# Side-chain replacements in a nanobody against RsfS

The target, ribosomal silencing factor RsfS from Bacteroidota: MIKNRNFENQLIVDAVVDSMKSKKAKNIVVMDFGRMRQMVCDYFVICQAANTPQAEAIADSIIYNLRHTPGLHPIGIEGRQNAEWILLDYGSVVVHVFQEKARQFYRIEDLWADAEFTHVAETD

The starting nanobody: EVQLVESGGGLVQPGGSLRLSCAASGRTISNYAMAWFRQAPGQEREFVAGISWNGDETLYADSVRGRFTNSRDNSKNTLYLQMNSLRAEDTAVYYCAAGDRRSIFRGPQPNAYDYWGQGTLVTVSS

Predicted structure:
Amino acid sequence: MIKNRNFENQLIVDAVVDSMKSKKAKNIVVMDFGRMRQMVCDYFVICQAANTPQAEAIADSIIYNLRHTPGLHPIGIEGRQNAEWILLDYGSVVVHVFQEKARQFYRIEDLWADAEFTHVAETD
Amino acid sequence: EVQLVESGGGLVQPGGSLRLSCAASGRTISNYAMAWFRQAPGQEREFVAGISWNGDETLYADSVRGRFTNSRDNSKNTLYLQMNSLRAEDTAVYYCAAGDRRSIFRGPQPNAYDYWGQGTLVTVSS
């Protein structure tokens, strides 16, 4: 059986990545779970913010942009109060905005090592 | 409501093995992500291992990868942690935790889980 990658998922991932770049997020990584059985989501999109204001700005930009195009709201938001690790849950795509200490401490990429990783090139 | 009870802790020499069990009651665990955490005196609770609702995905902290195996038996409503090659630094109270399927996305965070056991003590000492 050929597993078709959802065109809509790729649009969501691209919009998230563009929002992250627009707010100067660092170390953007896309994790594709398509080879893994029966995950409840298809992608993580992970980035790093230098501080709390930037982490909030990145998360706010993602929420704003996805609400307008393609018209999505997160089904869950976690971690906004201290912004050390903000999670935006869009169902098939889960967004992680980390500050450096939290990213190094939790190392969630290592926990999900079987995913297919794409490291997004920084344009600036 | 889910109640979780850990068992199998005890005193063991370095290099030894123990198998922990987490028996669930009240509801089947077949719809829950499950995890093991541990806490040594004076330290914060530390993630040890996670497992998805259907068992297809298992997650391990680097400190235990290759030595510990997390598994579940949904027909017995029980979660297991096989601990091999135990070291002194593995000494801690071990806790079983359960959360909804999506809790696995924040698996290392204790606040991702709604239900907790009371813990079982593992002491690794010569």
């Amino acid at each position: 059986m050929i597993k078709n990658r959802n065109f809509e998922n790729q649009l969501i991932v691209d919009a998230v990545v563009d929002s992250m770049k627009s707010k100067k997020a660092k170390n953007i990584v896309v994790m594709d779970f398509g080879r893994m059985r029966q995950m409840v989501c298809d992608y993580f999109v992970i980035c790093q913010a230098a501080n709390t204001p930037q982490a909030e700005a990145i998360a706010d930009s993602i929420i704003y942009n996805l609400r307008h195009t393609p018209g999505l709201h997160p089904i869950g938001i976690e971690g906004r109060q201290n912004a050390e690790w903000i999670l935006l849950d869009y169902g098939s795509v889960v967004v992680h905005v980390f500050q450096e200490k939290a990213r190094q401490f939790y190392r969630i990429e290592d926990l999900w090592a079987d995913a297919e990783f794409t490291h997004v090139a920084e344009t600036d | 409501e889910v109640q979780l009870v850990e068992s199998g802790g005890g005193l063991v020499q370095p290099g030894g093995s123990l198998r922990l069990s987490c028996a669930a009651s009240g509801r089947t665990i077949s719809n829950y992500a499950m995890a093991w955490f541990r806490q040594a005196p004076g330290q914060e609770r530390e993630f040890v291992a996670g497992i998805s609702w259907n068992g297809d995905e298992t997650l391990y902290a680097d400190s235990v990868r290759g030595r510990f195996t997390n598994s579940r038996d949904n027909s017995k409503n029980t979660l297991y942690l096989q601990m091999n090659s135990l070291r002194a630094e593995d000494t801690a109270v071990y806790y079983c935790a359960a959360g909804d399927r999506r809790s696995i996305f924040r698996g290392p965070q204790p606040n991702a889980y709604d239900y907790w056991g009371q813990g079982t003590l593992v002491t690794v000492s010569s």

The target site combines a loop (Met36 to Cys41), strands (including Phe44, Glu78, Trp85, Asp89 and Val94) and a largely helical stretch (Tyr106 to Trp112). Numbering is sequential along each chain, with no antibody scheme. Every structure and binding outcome here is computed, not measured.

The starting nanobody is the first lead. Replaced residues belong to the binder, and those they touch to the target.

## Design 1

Q: CDR3's Arg101 rests against target Val40. What is the binding consequence of changing arginine 101 to methionine?

A: Greatly reduced binding is predicted, with no reliable pose. The lost charge may matter, but that contact does not explain it.

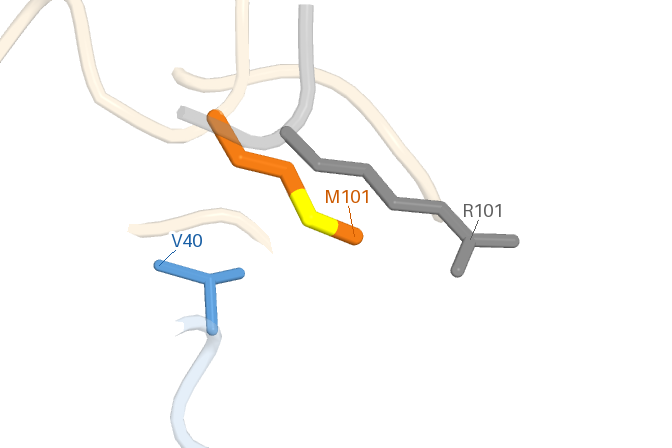
Arginine 101 to methionine beside Val40, with the old side chain gray, the new orange and the target blue. These views use one predicted model apiece and draw its polar contacts as dashes; the text counts only contacts that most of the models share.

## Design 2

Q: CDR3's Phe105 sits among target Val40, Cys41, Phe44 and Val94. If we change phenylalanine 105 to tryptophan, should the binder improve?

A: No, expect a steep decline. No convincing complex emerges, perhaps because tryptophan overfills this hydrophobic pocket.

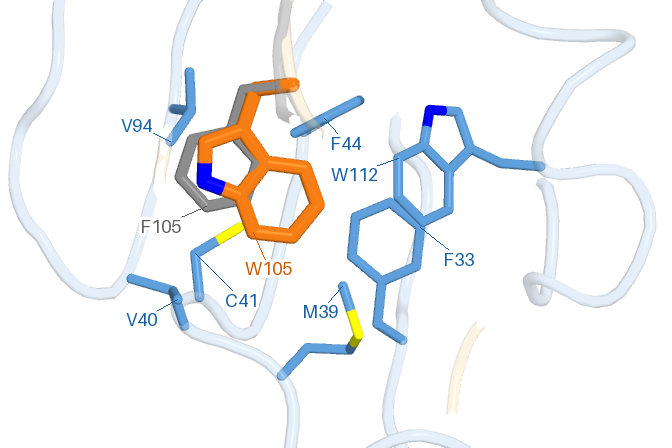
Phenylalanine 105 to tryptophan among Val40, Phe44 and Val94.

## Design 3

Q: CDR2's Asp56 grazes target Arg37 and Gln38, while Arg101 meets Val40. After aspartate 56 to glutamate and arginine 101 to tyrosine, how well does the nanobody bind?

A: Probably far less well, and its placement is uncertain. Design 1 makes losing Arg101 the likelier cause.

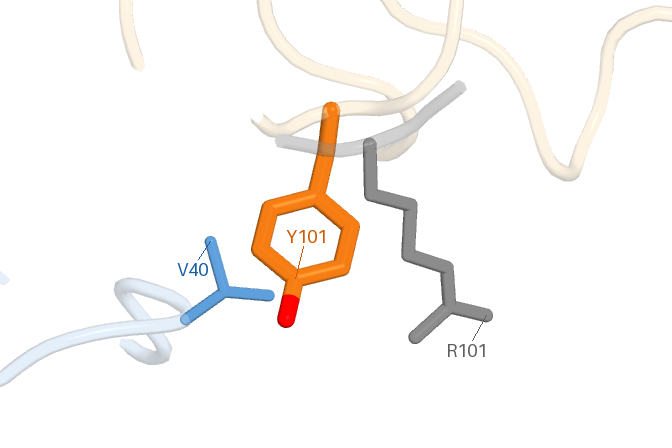
Arginine 101 to tyrosine near Val40, overlaid on the lead's pose.

## Design 4

Q: Asp56 only skims target Arg37 and Gln38. Does aspartate 56 to threonine disrupt association?

A: No, predicted association is promoted, making this the current lead. Thr56 packs against Gln38, which may suit a neutral, branched side chain. Binder Arg102 gains target Ile75, while binder Glu57 loses Met36.

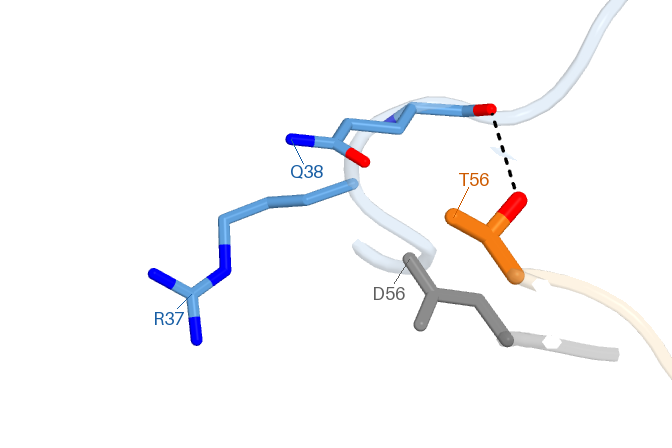
Aspartate 56 to threonine beside Arg37 and Gln38.

## Design 5

Q: CDR2's Leu59 touches target Trp112, and CDR3's Pro108 touches Tyr106 and Leu111. What follows from leucine 59 to histidine with proline 108 to isoleucine?

A: Reduced binding is predicted. His59 keeps Trp112 and hydrogen-bonds to Leu111's backbone, and the new isoleucine adds Trp85. These gains do not explain the decline, though polar histidine may suit this greasy patch poorly.

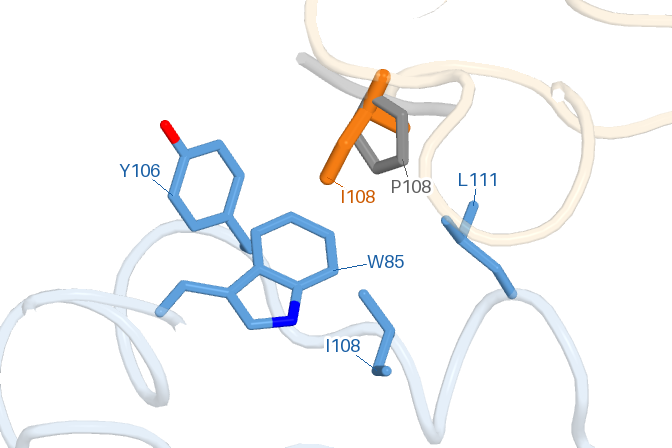
Proline 108 to isoleucine near target Trp85, Tyr106 and Leu111.

## Design 6

Q: CDR2's Glu57 contacts target Met39, and Phe105 occupies the Val40 pocket. Should glutamate 57 to histidine with phenylalanine 105 to isoleucine improve the binder?

A: Yes, improvement is expected, and this becomes the current lead. His57 adds Met36, Trp112 and a hydrogen bond to Arg37's backbone. Ile105 loses Cys41 but keeps Val40, Phe44 and Val94, so the pocket apparently needs no ring. Either replacement could be responsible.

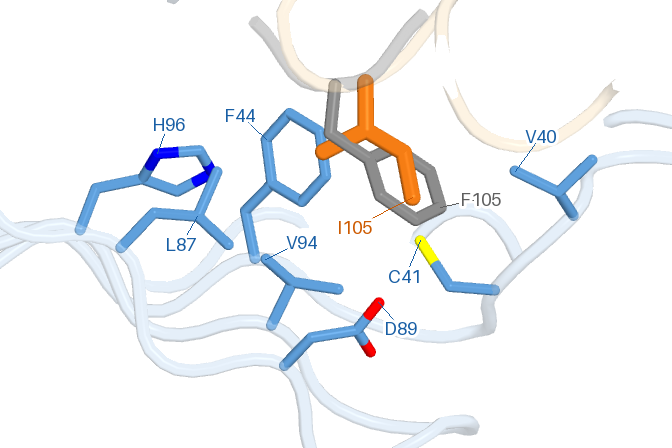
Phenylalanine 105 to isoleucine among Val40, Phe44 and Val94.

## Design 7

Q: Pro108 now lies against target Tyr106, Ile108 and Leu111. After proline 108 to methionine, how well does the nanobody bind?

A: Probably about as well as before, so the lead stands. Methionine also reaches Trp85, but its flexibility may offset the extra packing.

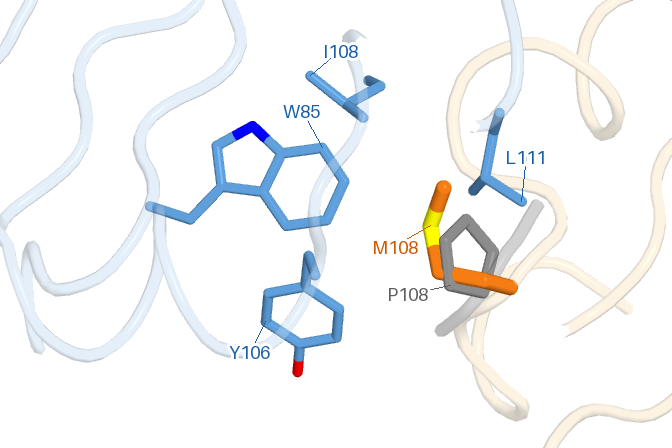
Proline 108 to methionine near target Trp85, Tyr106, Ile108 and Leu111.

## Design 8

Q: Leu59 covers target Leu111 and Trp112, and Pro108 covers Tyr106, Ile108 and Leu111. Does leucine 59 to arginine with proline 108 to tyrosine disrupt association?

A: Yes, severely in the prediction, which finds no dependable pose. Charge on a hydrophobic patch, a bulky ring, or both may be responsible.

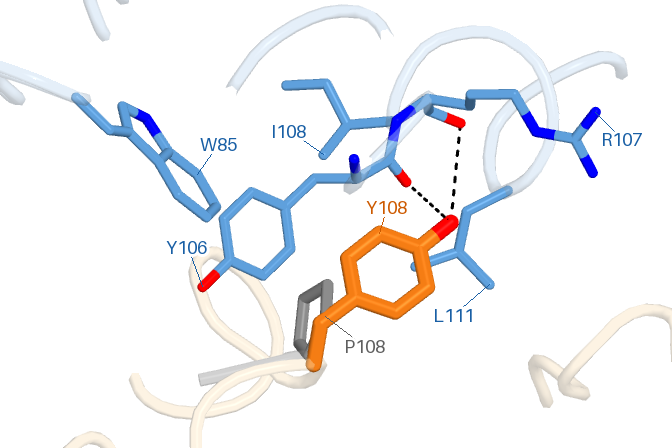
Proline 108 to tyrosine near Trp85, Tyr106 and Leu111.

## Design 9

Q: CDR2's Ser52 has no steady partner, while Leu59 meets target Leu111 and Trp112. What follows from serine 52 to asparagine with leucine 59 to isoleucine?

A: Enhanced binding is predicted, and this becomes the current lead. Asn52 brushes Gln38, Ile59 keeps both partners, and binder Ile104 gains Val40, though Thr56 loses a hydrogen bond to Gln38. These small shifts leave the cause unclear.

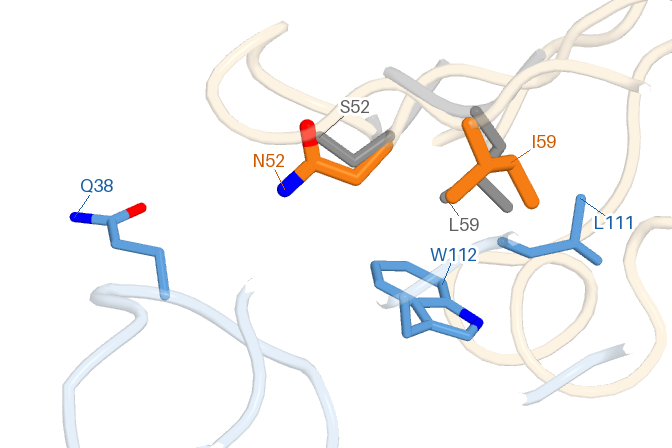
Serine 52 to asparagine and leucine 59 to isoleucine, with Gln38, Leu111 and Trp112.

## Design 10

Q: His57 touches target Met36, Met39, Trp112 and Arg37's backbone, and Ile59 touches Leu111 and Trp112. Should histidine 57 to valine with isoleucine 59 to leucine improve the binder?

A: No, expect a large decline. Val57 loses Met39 and the backbone hydrogen bond. Leu59 keeps its contacts and served earlier leads, so valine is the likelier cause.

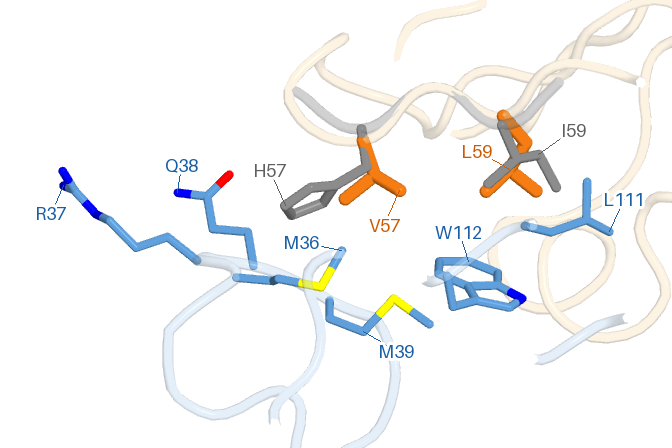
Histidine 57 to valine and isoleucine 59 to leucine, with Arg37, Met39, Leu111 and Trp112.

## Design 11

Q: His57 hydrogen-bonds to target Arg37's backbone, and Pro108 meets Tyr106 and Leu111. After histidine 57 to leucine and proline 108 to isoleucine, how well does the nanobody bind?

A: Probably far less well, with no trustworthy pose. Leucine's side chain cannot hydrogen-bond, but isoleucine, also present in design 5, may share the blame.

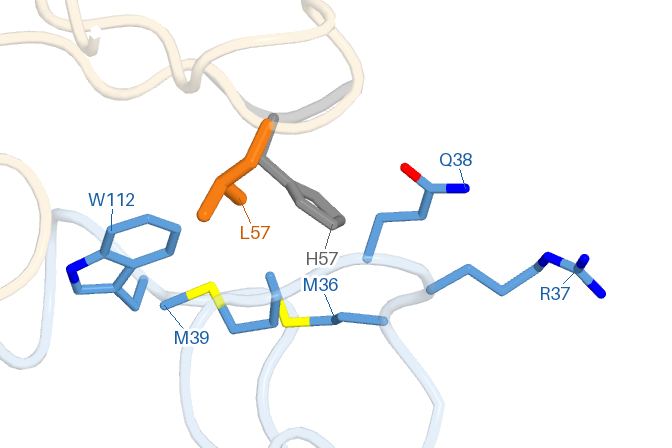
Histidine 57 to leucine near Met36, Arg37 and Met39, overlaid on the lead's pose.

## Design 12

Q: Ile59 rests on target Leu111 and Trp112. CDR3's Arg102 forms a salt bridge with Asp89 and hydrogen bonds to the Val40 and Gly91 backbones. Does isoleucine 59 to aspartate with arginine 102 to histidine disrupt association?

A: Yes, heavy disruption is predicted, leaving the pose unresolved. Aspartate brings charge to a nonpolar surface, and histidine probably lacks arginine's reach and charge.

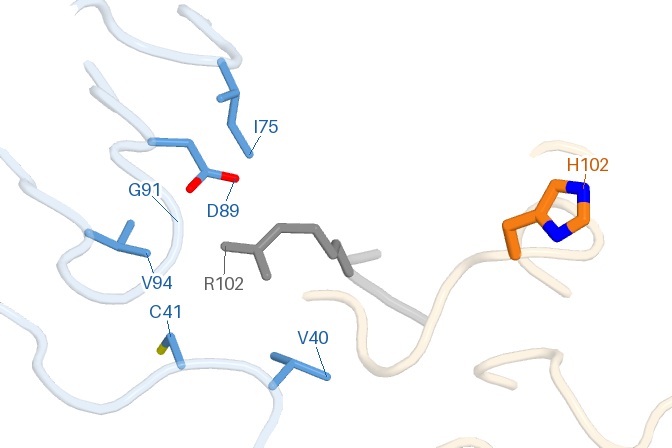
Arginine 102 to histidine near Val40, Asp89 and Gly91, overlaid on the lead's pose.

## Design 13

Q: Ile105 occupies the target's Val40 pocket, while CDR3's Arg106 touches Leu87 and forms a salt bridge with Glu78. What follows from isoleucine 105 to proline with arginine 106 to glutamine?

A: Sharply reduced binding is predicted, without a credible complex. Proline may distort the loop, and neutral glutamine cannot keep the salt bridge.

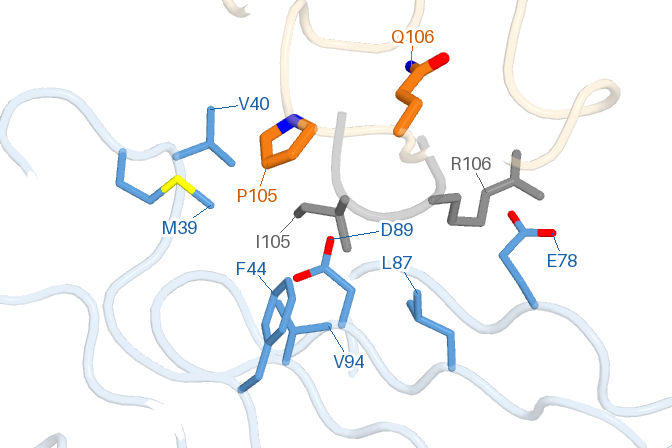
Isoleucine 105 to proline and arginine 106 to glutamine near Phe44 and Glu78, overlaid on the lead's pose.

## Design 14

Q: CDR2's Asn54 hydrogen-bonds to target Gln38, and CDR3's Gln109 lies against Trp85 and Tyr106. Should asparagine 54 to glutamine with glutamine 109 to serine improve the binder?

A: No, expect a marked decline. Gln54 keeps the hydrogen bond, but Ser109 hardly reaches either ring, suggesting that this position needs length.

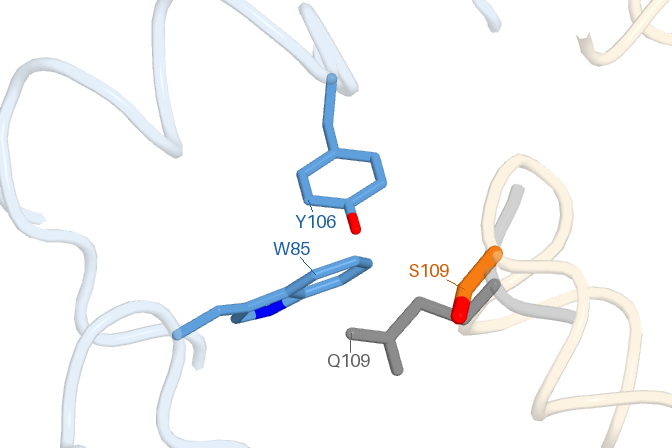
Glutamine 109 to serine beside Trp85 and Tyr106.

## Design 15

Q: Asn54 hydrogen-bonds to target Gln38, and Ile105 contacts Val40, Phe44 and Val94. After asparagine 54 to tyrosine and isoleucine 105 to leucine, how well does the nanobody bind?

A: Probably less well. Tyr54 trades the hydrogen bond for packing, and Leu105 keeps its partners. His57 loses Trp112 and binder Ile104 loses Val40, so either new shape may unsettle nearby packing.

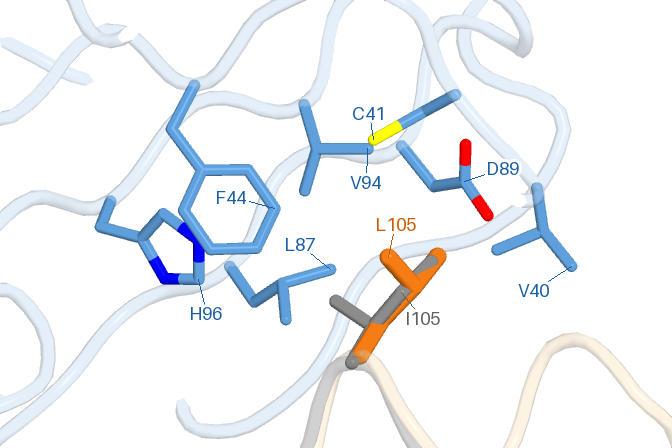
Isoleucine 105 to leucine among Val40, Phe44 and Val94.

## Design 16

Q: Asn54 pairs with target Gln38, and Pro108 with Tyr106 and Leu111. Does asparagine 54 to alanine with proline 108 to methionine disrupt association?

A: No, predicted association is promoted, making this the current lead. Ala54 packs against Gln38, and Met108 adds target Trp85 and Ile108. Binder Asn52 and Trp53 gain hydrogen bonds to Gln38's backbone, and Thr56 to Arg37's. Methionine alone changed little in design 7, so alanine may be letting CDR2 settle closer.

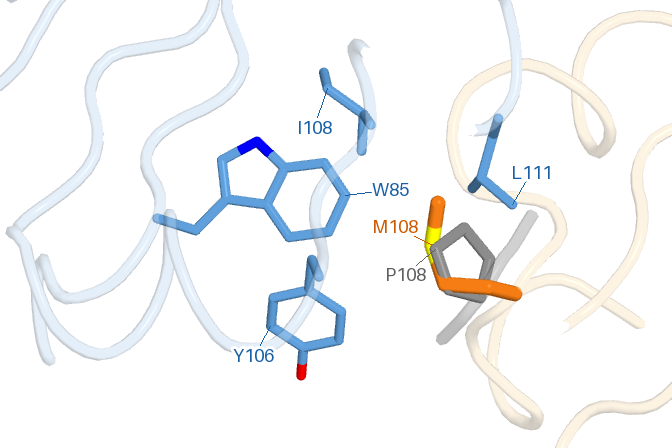
Proline 108 to methionine beside target Trp85, Tyr106, Ile108 and Leu111.

## Design 17

Q: His57 holds target Met36, Met39 and Arg37's backbone, while Arg106 touches Trp85 and pairs with Glu78. What follows from histidine 57 to tyrosine with arginine 106 to methionine?

A: Much weaker binding is predicted, in a different pose. Tyr57 meets Met39 and Val40, and Met106 meets Trp85 and Tyr106. Losing the backbone hydrogen bond and the salt bridge plausibly unseats the nanobody.

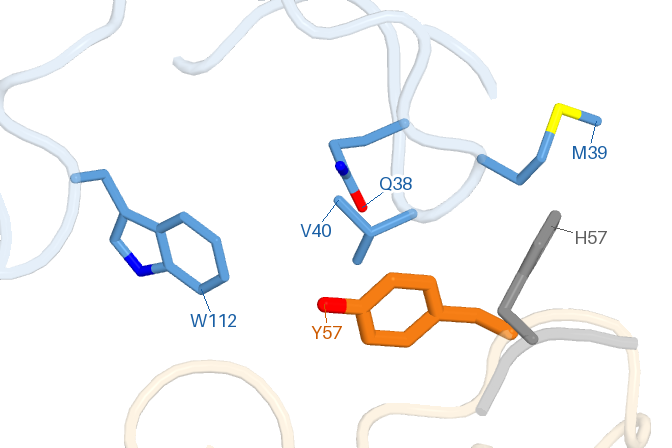
Histidine 57 to tyrosine near Met39 and Val40, with the lead overlaid on the variant's pose.

## Design 18

Q: Asn52 hydrogen-bonds to target Gln38's backbone, and Met108 spans Trp85, Tyr106, Ile108 and Leu111. Should asparagine 52 to arginine with methionine 108 to glycine improve the binder?

A: No, expect a steep decline. The pose changes, with Arg52 taking Arg102's former partners, Asp89 and the Val40 and Gly91 backbones, while Gly108 holds nothing steadily. Competition between arginines or lost packing could explain it.

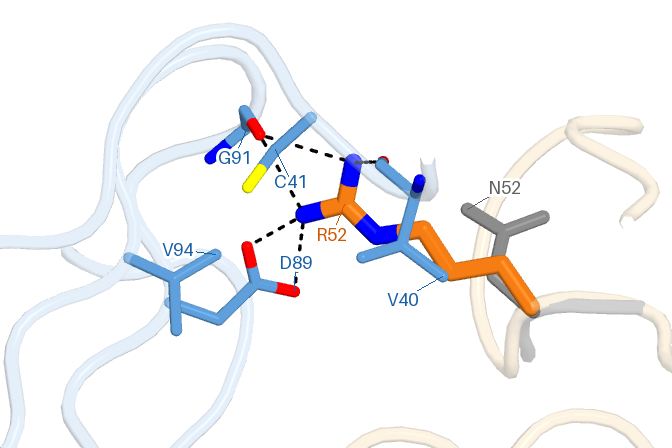
Asparagine 52 to arginine near Val40, Asp89 and Gly91, with the lead overlaid on the variant's pose.

## What the target wants

Design 16 is the best overall, with a confidently modelled interface and predicted binding far better than the starting nanobody's. It carries Asn52, Ala54, Thr56, His57, Ile59, Ile105 and Met108.

Its sequence: EVQLVESGGGLVQPGGSLRLSCAASGRTISNYAMAWFRQAPGQEREFVAGINWAGTHTIYADSVRGRFTNSRDNSKNTLYLQMNSLRAEDTAVYYCAAGDRRSIIRGMQPNAYDYWGQGTLVTVSS

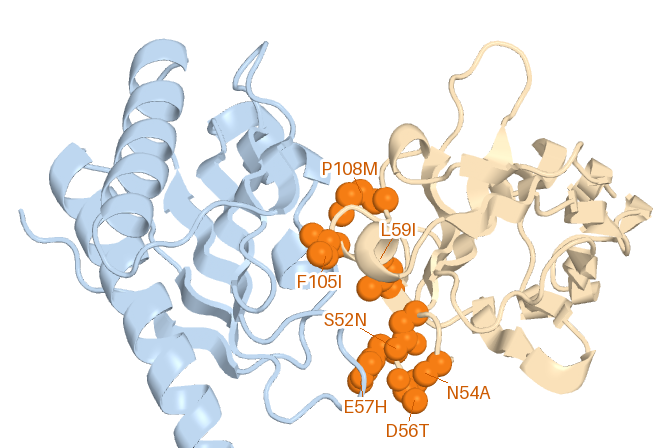
The final complex, with the target pale blue, the binder pale orange and the replaced side chains as orange spheres.

Along the backbone of target Arg37 and Gln38, the predictions favor a close-fitting CDR2: asparagine at binder position 52, small residues at 54 and 56, and histidine at 57 for both packing and hydrogen bonding.

On the hydrophobic patches they favor moderately sized side chains: isoleucine at 59 against target Leu111 and Trp112, isoleucine at 105 among Val40, Phe44 and Val94, and methionine or proline at 108 against Tyr106 and Leu111. They also favor keeping binder Arg102 and Arg106 opposite Asp89 and Glu78, Gln109 against Trp85 and Tyr106, and Arg101, whose role is unexplained.

The predictions disfavor replacing those arginines, tryptophan at 105, valine, leucine or tyrosine at 57, charge at 59, and very small residues at 108 or 109. Only methionine at 101 and tryptophan at 105 declined as single replacements, so the other warnings are less certain.